Interviewer: What is the target, and where does the binder sit on it?

Designer: It is a phenylpyruvate tautomerase MIF-related protein from an unclassified Campylobacter, possibly just one domain of it. A 68-residue helical minibinder is modelled against a site made of helices and neighbouring loops. All structures and binding effects here are computed, not measured.

Interviewer: The target sequence is: MPYIDAKFSAKFDEKTRANLAGALCNAVSEAFGKKSESIMSAVECDKALFIAQNALDSGAYIAISLLGTSVEKSKCEVCVRLVSEALRGFGINPDEVYVTFHLIPLWGRGEKML

The starting binder, our first working design, is: SEEEEFERDVKRIAREIVAAAKKAGKVNPQEQSRELYQRLSDKYPDVLFAGAAKRGAQISEAVEEELQ

Backbone model:
Amino acid sequence: MPYIDAKFSAKFDEKTRANLAGALCNAVSEAFGKKSESIMSAVECDKALFIAQNALDSGAYIAISLLGTSVEKSKCEVCVRLVSEALRGFGINPDEVYVTFHLIPLWGRGEKML
Amino acid sequence: SEEEEFERDVKRIAREIVAAAKKAGKVNPQEQSRELYQRLSDKYPDVLFAGAAKRGAQISEAVEEELQ
């Protein structure tokens, strides 16, 4: 049940936001062996992102929530690589992309706990 | 195969996009990559979805090659 919370500094239209959601979904699915149908993503654009005092023209912050209490660091490393390569197709500079992984032990879906 | 068609279209459409950008004085590799991705997603959504990292790299590289 991964959740992907993605913030991009660039302006992207509705179709590009959908393509970004698909690309991130594929990267997370491959890295962690999760079904694409179980992955939710939020894609926000036109965000004021900075590293130090420098505004990012085509940067991203991507927070990935994973069900559980532990995760193999090697899978996170794969995920970072797959995300970076996918985002190159959108003109996003890998040096301006931060990815974080958040382990969430309590997860509800609909009316049930997982 | 659909992948072979995709790869041929990547090169062909990259040339069209870069040529149009040069003629208009609007070369920006990031924007050309986004336009290429968008056009390919119209015809090859499953190829892009199934191989996002590989295809993202191919798209970026195709634009860069045409700009050299």

Every edit is to the binder. Its Y37, in helix 2, rests against target N19, G89 and F90. Is the Y37I mutant better, worse or the same?

Designer: Far worse, by prediction. It has no reliable placement on the target, perhaps because isoleucine cannot cover the surface that the aromatic ring does.

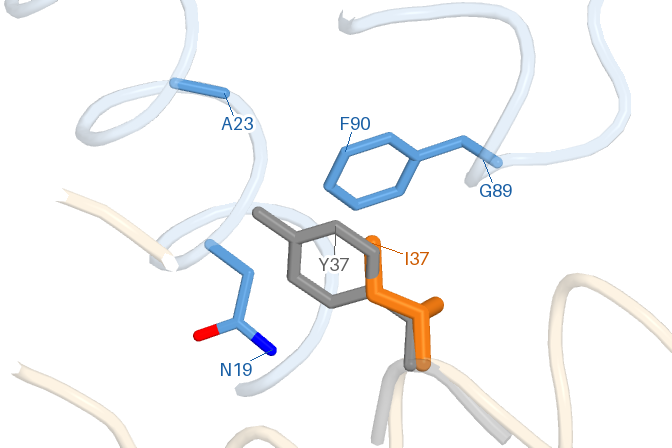
Y37I near target N19, G89 and F90, with the old side chain gray, the new one orange and target residues blue. Throughout, dashed lines are the polar contacts of just the one model drawn; a bond that most other predictions lack is treated as absent in the text.

Interviewer: In helix 4, A52 touches target A23 and N26, and its backbone hydrogen-bonds to N26. Binder E64 only grazes target R88. Is A52N+E64I likely to hurt?

Designer: Yes, it is expected to hurt badly, and no dependable binding arrangement emerges. Asparagine may crowd a close contact, but either edit could be responsible.

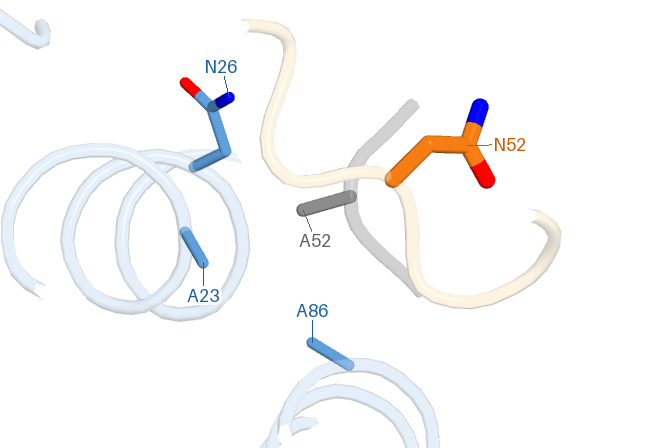
A52N near target A23, N26 and A86.

Interviewer: Also in helix 4, S60 lies against target R88 and E61 forms a salt bridge with it. Rate S60A+E61D: helps, hurts or neutral?

Designer: It helps predicted binding, and both edits enter the working design. Both contacts persist, and binder E64 gains its own salt bridge to R88. The smaller side chains may let the arginine settle between the acids, though neither edit can be credited alone.

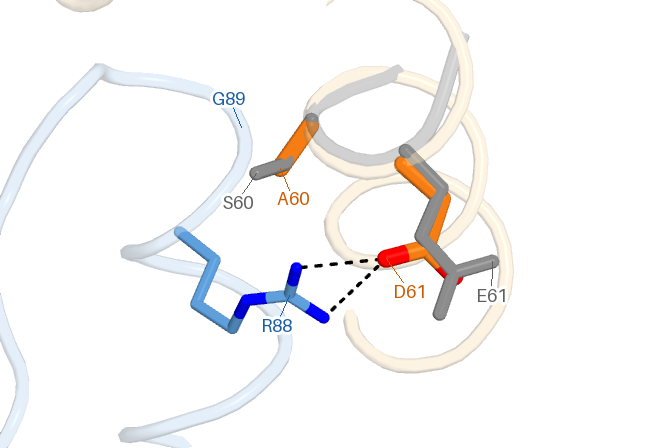
S60A+E61D near target R88 and G89.

Interviewer: The new A60 leans on target R88. Does A60G weaken or strengthen binding?

Designer: It weakens modelled binding, so alanine stays. Glycine hardly reaches R88, which suggests the methyl group supplies useful packing. Glycine also tends to destabilize helices.

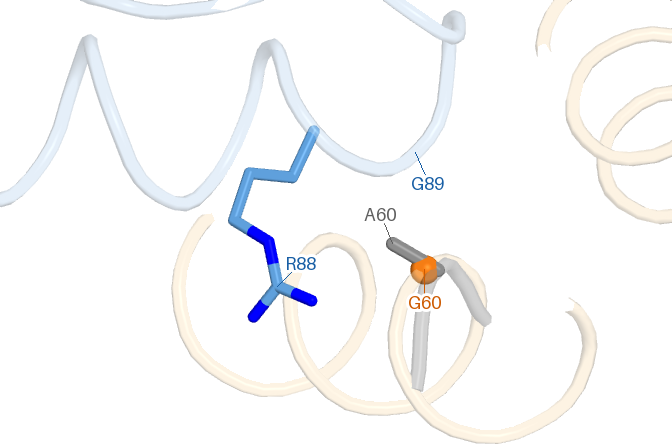
A60G near target R88 and G89.

Interviewer: G56, in helix 4, shares a backbone-to-backbone hydrogen bond with target G89. What happens with G56A?

Designer: Predicted binding gets weaker. Alanine touches target F90 but loses that bond. Despite some new contacts elsewhere, binder Q30 and R34 also lose hydrogen bonds to the target backbone. Even a methyl group seems to disturb this close approach.

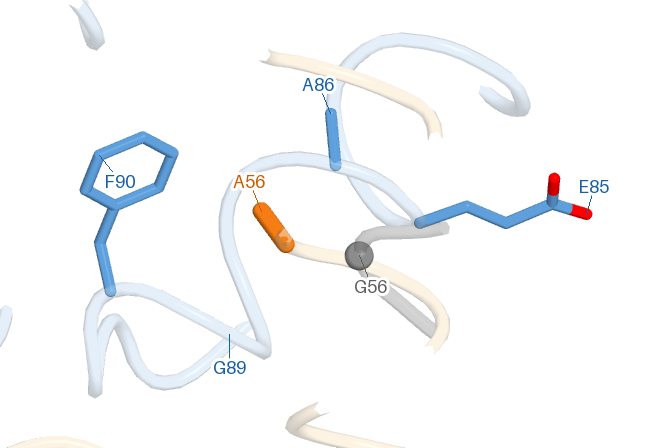
G56A near target E85, A86, G89 and F90.

Interviewer: Q30, in helix 2, touches target G91 and hydrogen-bonds to its backbone. Which direction does binding move with Q30N?

Designer: Upward in the prediction, so N30 joins the working design. It keeps those contacts and adds a hydrogen bond to target S58. The shorter side chain probably positions its amide better between these partners.

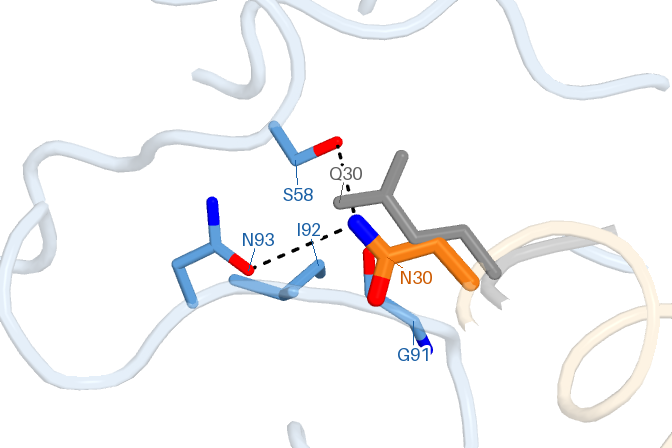
Q30N near target S58, G91 and N93.

Interviewer: With N30 bonded to target S58 and G91, is N30L better, worse or the same?

Designer: It is predicted to be worse. Leucine still touches G91 but cannot make either hydrogen bond, so polarity appears to matter here as well as size.

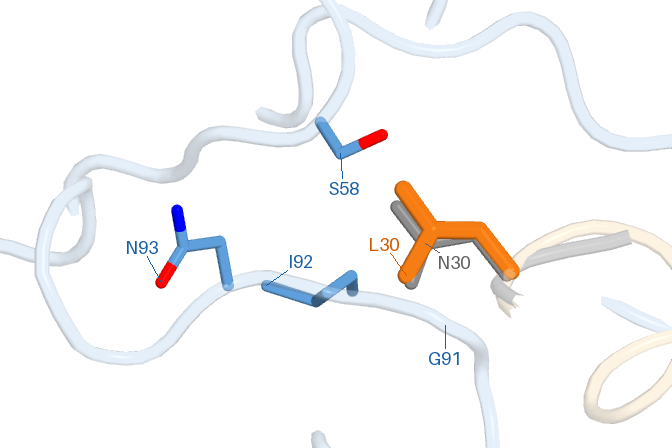
N30L near target S58, G91 and N93.

Interviewer: In helix 4, A53 contacts target L82, and I59 covers target G89. Would A53R+I59V hurt the interaction?

Designer: Yes, the computed loss is large. Arginine reaches more of the target, including a hydrogen bond to N26 and a salt bridge with E30, and valine still meets G89. But binder N30, Q38 and S41 lose contacts. Fitting the arginine may unseat helix 2, although valine could contribute too.

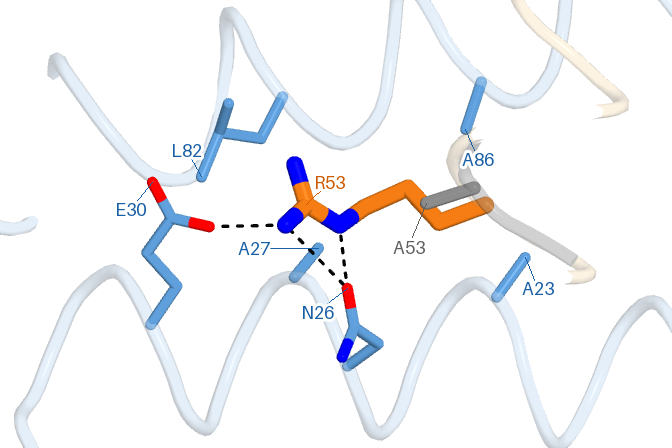
A53R near target N26, E30 and L82, with the old binder laid onto the new pose.

Interviewer: I59 remains over target G89, then. How would you rate I59N?

Designer: It hurts severely in the prediction, leaving the binder's position uncertain. Target glycine exposes a flat stretch of backbone, which a nonpolar side chain probably covers better than a small amide.

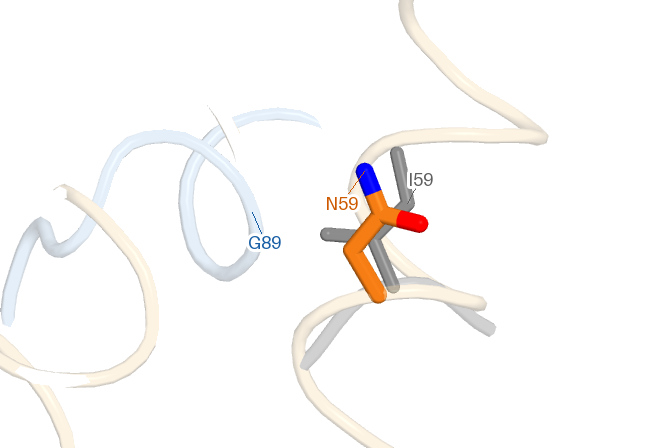
I59N near target G89.

Interviewer: R34, in helix 2, touches target F12, F90 and G91, and hydrogen-bonds to S58 and the F90 and G91 backbone. Binder D61 pairs with target R88. Does R34Y+D61L weaken or strengthen binding?

Designer: It greatly weakens expected binding, with no trustworthy complex to inspect. Leucine cannot form the salt bridge, and a rigid tyrosine may fit poorly, but the effects cannot be separated.

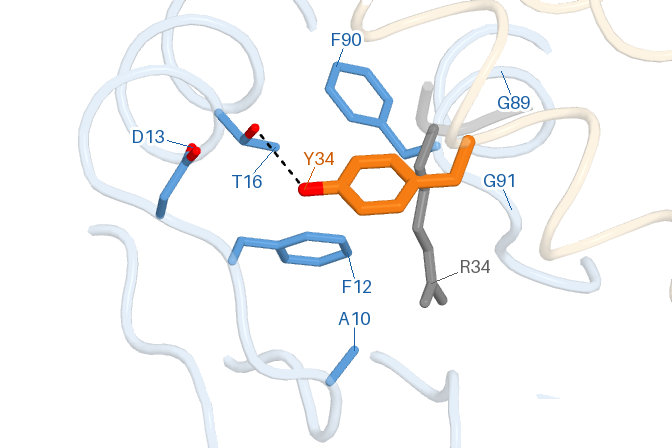
R34Y near target F12, F90 and G91.

Interviewer: The backbone of A57, in helix 4, hydrogen-bonds to that of target E85. What happens if we go with A57I?

Designer: Modelled binding gets much weaker. Isoleucine touches target E85 and R88, but the hydrogen bond disappears. Its branched side chain likely holds the backbones apart.

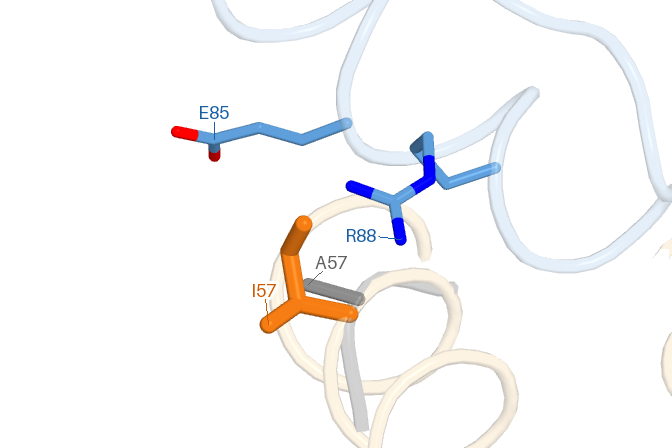
A57I near target E85 and R88.

Interviewer: N30 bonds to target S58 and G91, and A57 to target E85. Which way does binding move with N30H+A57I?

Designer: Downward from the working design, by prediction. Histidine trades its predecessor's hydrogen bonds for one to target N93, and I57 again lacks the backbone bond. The binder shifts, with its R34 leaving target F12 and F90. The drop is smaller than with A57I alone, so histidine may partly compensate in this shifted arrangement.

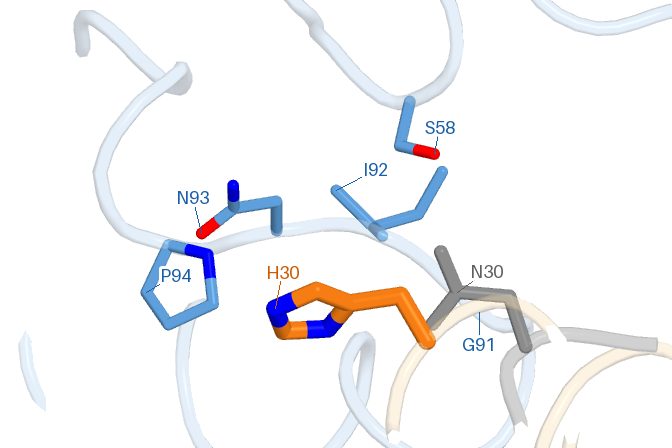
N30H near target S58, G91 and N93.

Interviewer: R34 has its packing around target F12, F90 and G91, plus hydrogen bonds to S58 and the target backbone. Is R34L better, worse or the same?

Designer: Better in the prediction, and L34 goes into the working design. Leucine lies against F12 and F90 without those hydrogen bonds. Binder N30 also loses its bond to target G91, and binder Q38 leaves target K15. The contacts alone don't explain the gain, but two phenylalanines may prefer a compact nonpolar neighbour to a charged one.

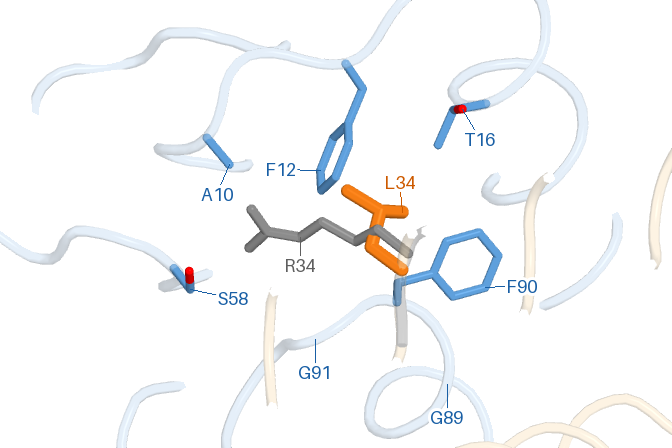
R34L near target F12, S58, F90 and G91.

Interviewer: F49, in helix 3, rests on target G22 and bonds through its backbone to target N26. Binder A60 meets target R88. Is F49Y+A60L likely to hurt?

Designer: Yes, predicted binding falls sharply. Tyrosine keeps those contacts and adds a hydrogen bond to target S36. Leucine still touches R88, but binder E64 loses its salt bridge. Leucine may obstruct that pairing, though this mutant doesn't isolate it.

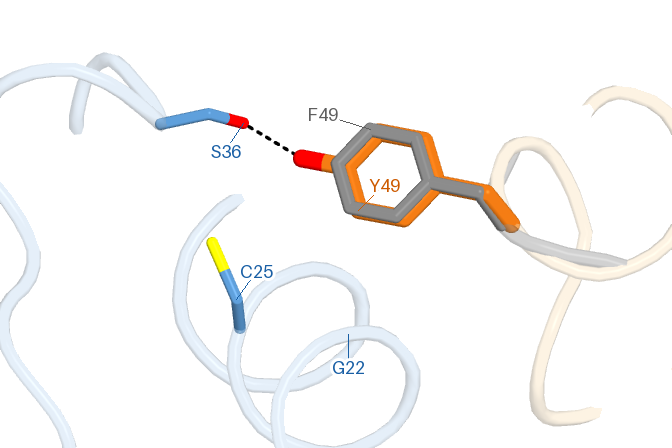
F49Y near target G22, C25 and S36.

Interviewer: A50, also in helix 3, makes a backbone hydrogen bond to target N26. Rate A50G: helps, hurts or neutral?

Designer: About neutral as computed, and the working design keeps alanine. Glycine only brushes N26, so this particular bond may be dispensable.

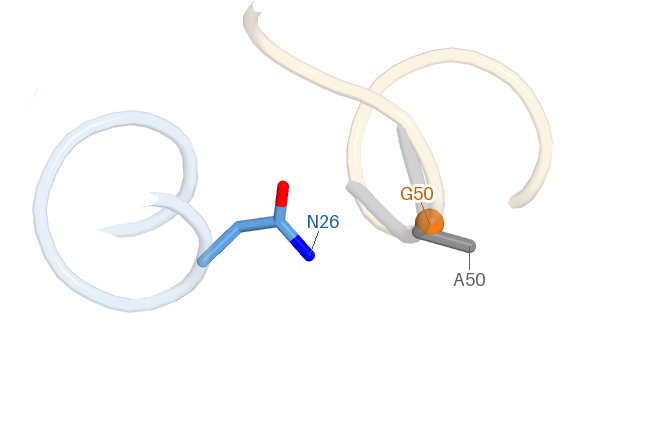
A50G near target N26.

Interviewer: G56 has its backbone bond to target G89, and E64 its salt bridge with target R88. Does G56V+E64V weaken or strengthen binding?

Designer: It weakens predicted binding greatly, and the binder finds no convincing position. Crowding at position 56 would agree with G56A, but removing the acid may also matter.

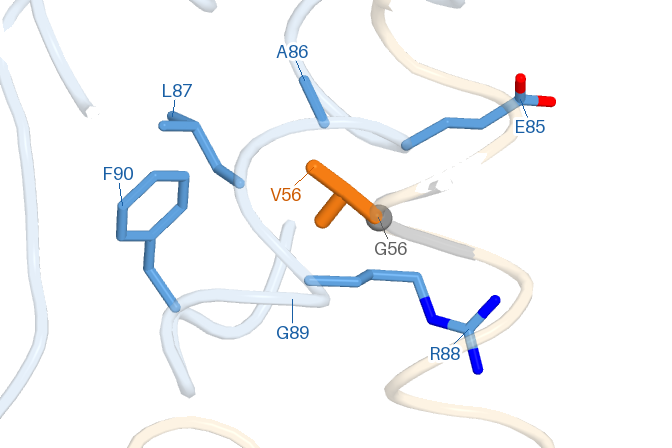
G56V near target E85, G89 and F90, with the mutant laid onto the earlier design's pose.

Interviewer: Y37 lies against target N19, G89 and F90, while binder Q38 now hydrogen-bonds to target T16. What happens with Y37F+Q38E?

Designer: Binding is expected to weaken. Phenylalanine keeps the packing and glutamate keeps the hydrogen bond, but the new negative charge sits near target D13. Repulsion is a plausible cause, although the missing tyrosine hydroxyl could play a part.

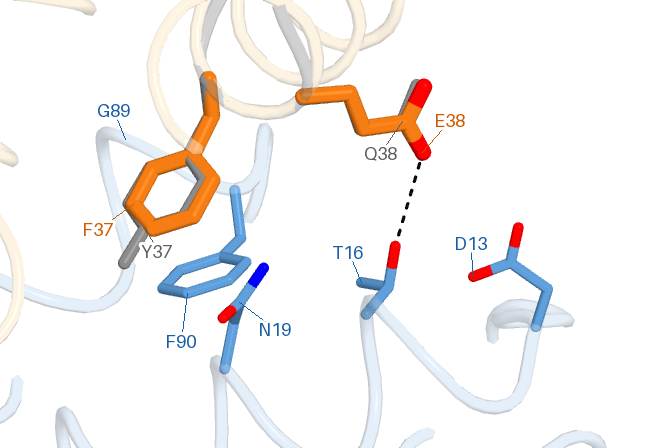
Y37F+Q38E near target D13, T16, N19 and F90.

Interviewer: A53 touches target L82. Which direction does binding move with A53F?

Designer: Steeply downward in the prediction. The ring contacts target N26, A27, E30 and L82, and binder N30 regains its bond to target G91. Those gains don't explain the result. Together with the mutant containing A53R, it suggests that bulk fits poorly here.

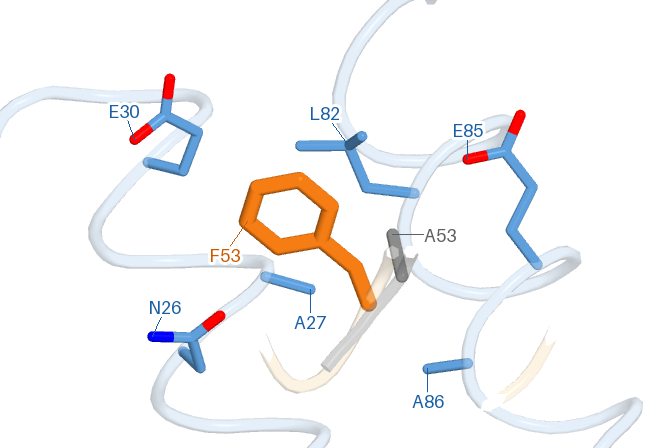
A53F near target N26, A27, E30 and L82.

Interviewer: Which design comes out best overall?

Designer: The one carrying Q30N+R34L+S60A+E61D. It is predicted to bind far better than the start, and its interface is modelled with confidence. Its sequence is: SEEEEFERDVKRIAREIVAAAKKAGKVNPNEQSLELYQRLSDKYPDVLFAGAAKRGAQIADAVEEELQ

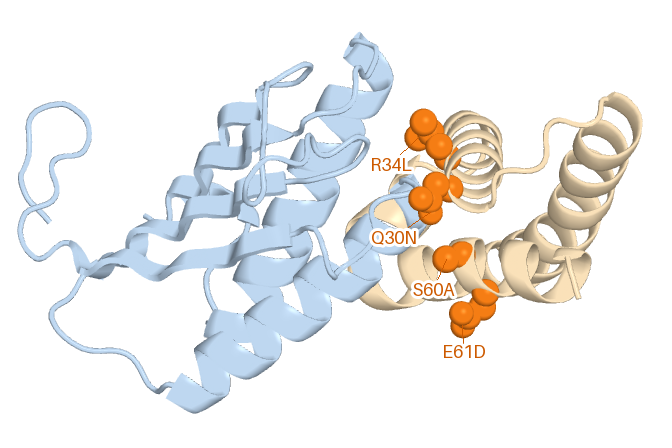
The whole final complex, with the target pale blue, the binder pale orange and the side chains that differ from the start as orange spheres.

Interviewer: So what does this target want from a binder?

Designer: The predictions favor small residues where binder helix 4 meets the target. That means glycine at 56 and alanine at 57, for backbone bonds to target G89 and E85, and alanine at 53 and probably 52. Nonpolar I59 covers target G89. Around target R88, the favored combination is alanine at 60 with the acids D61 and E64.

On helix 2, they favor leucine at 34 against target F12 and F90, and tyrosine at 37 across target N19, G89 and F90. Asparagine is preferred at 30, although in the final design it simply rests on target G91. Binder Q38, S41 and D42 supply polar partners for target T16, N19 and K15, respectively. Binder F49 covers target G22, and the backbone at binder positions 49, 50 and 52 engages target N26, with 50 tolerating glycine.

The predictions argue against bulk at 53, 56 and 57, glycine at 60, asparagine at 59, leucine at 30 and isoleucine at 37. With less certainty, because the edits are paired, they also discourage a large residue at 60 and an acid near target D13. Extra contacts do not guarantee better predicted binding here, and a close backbone fit appears to matter more.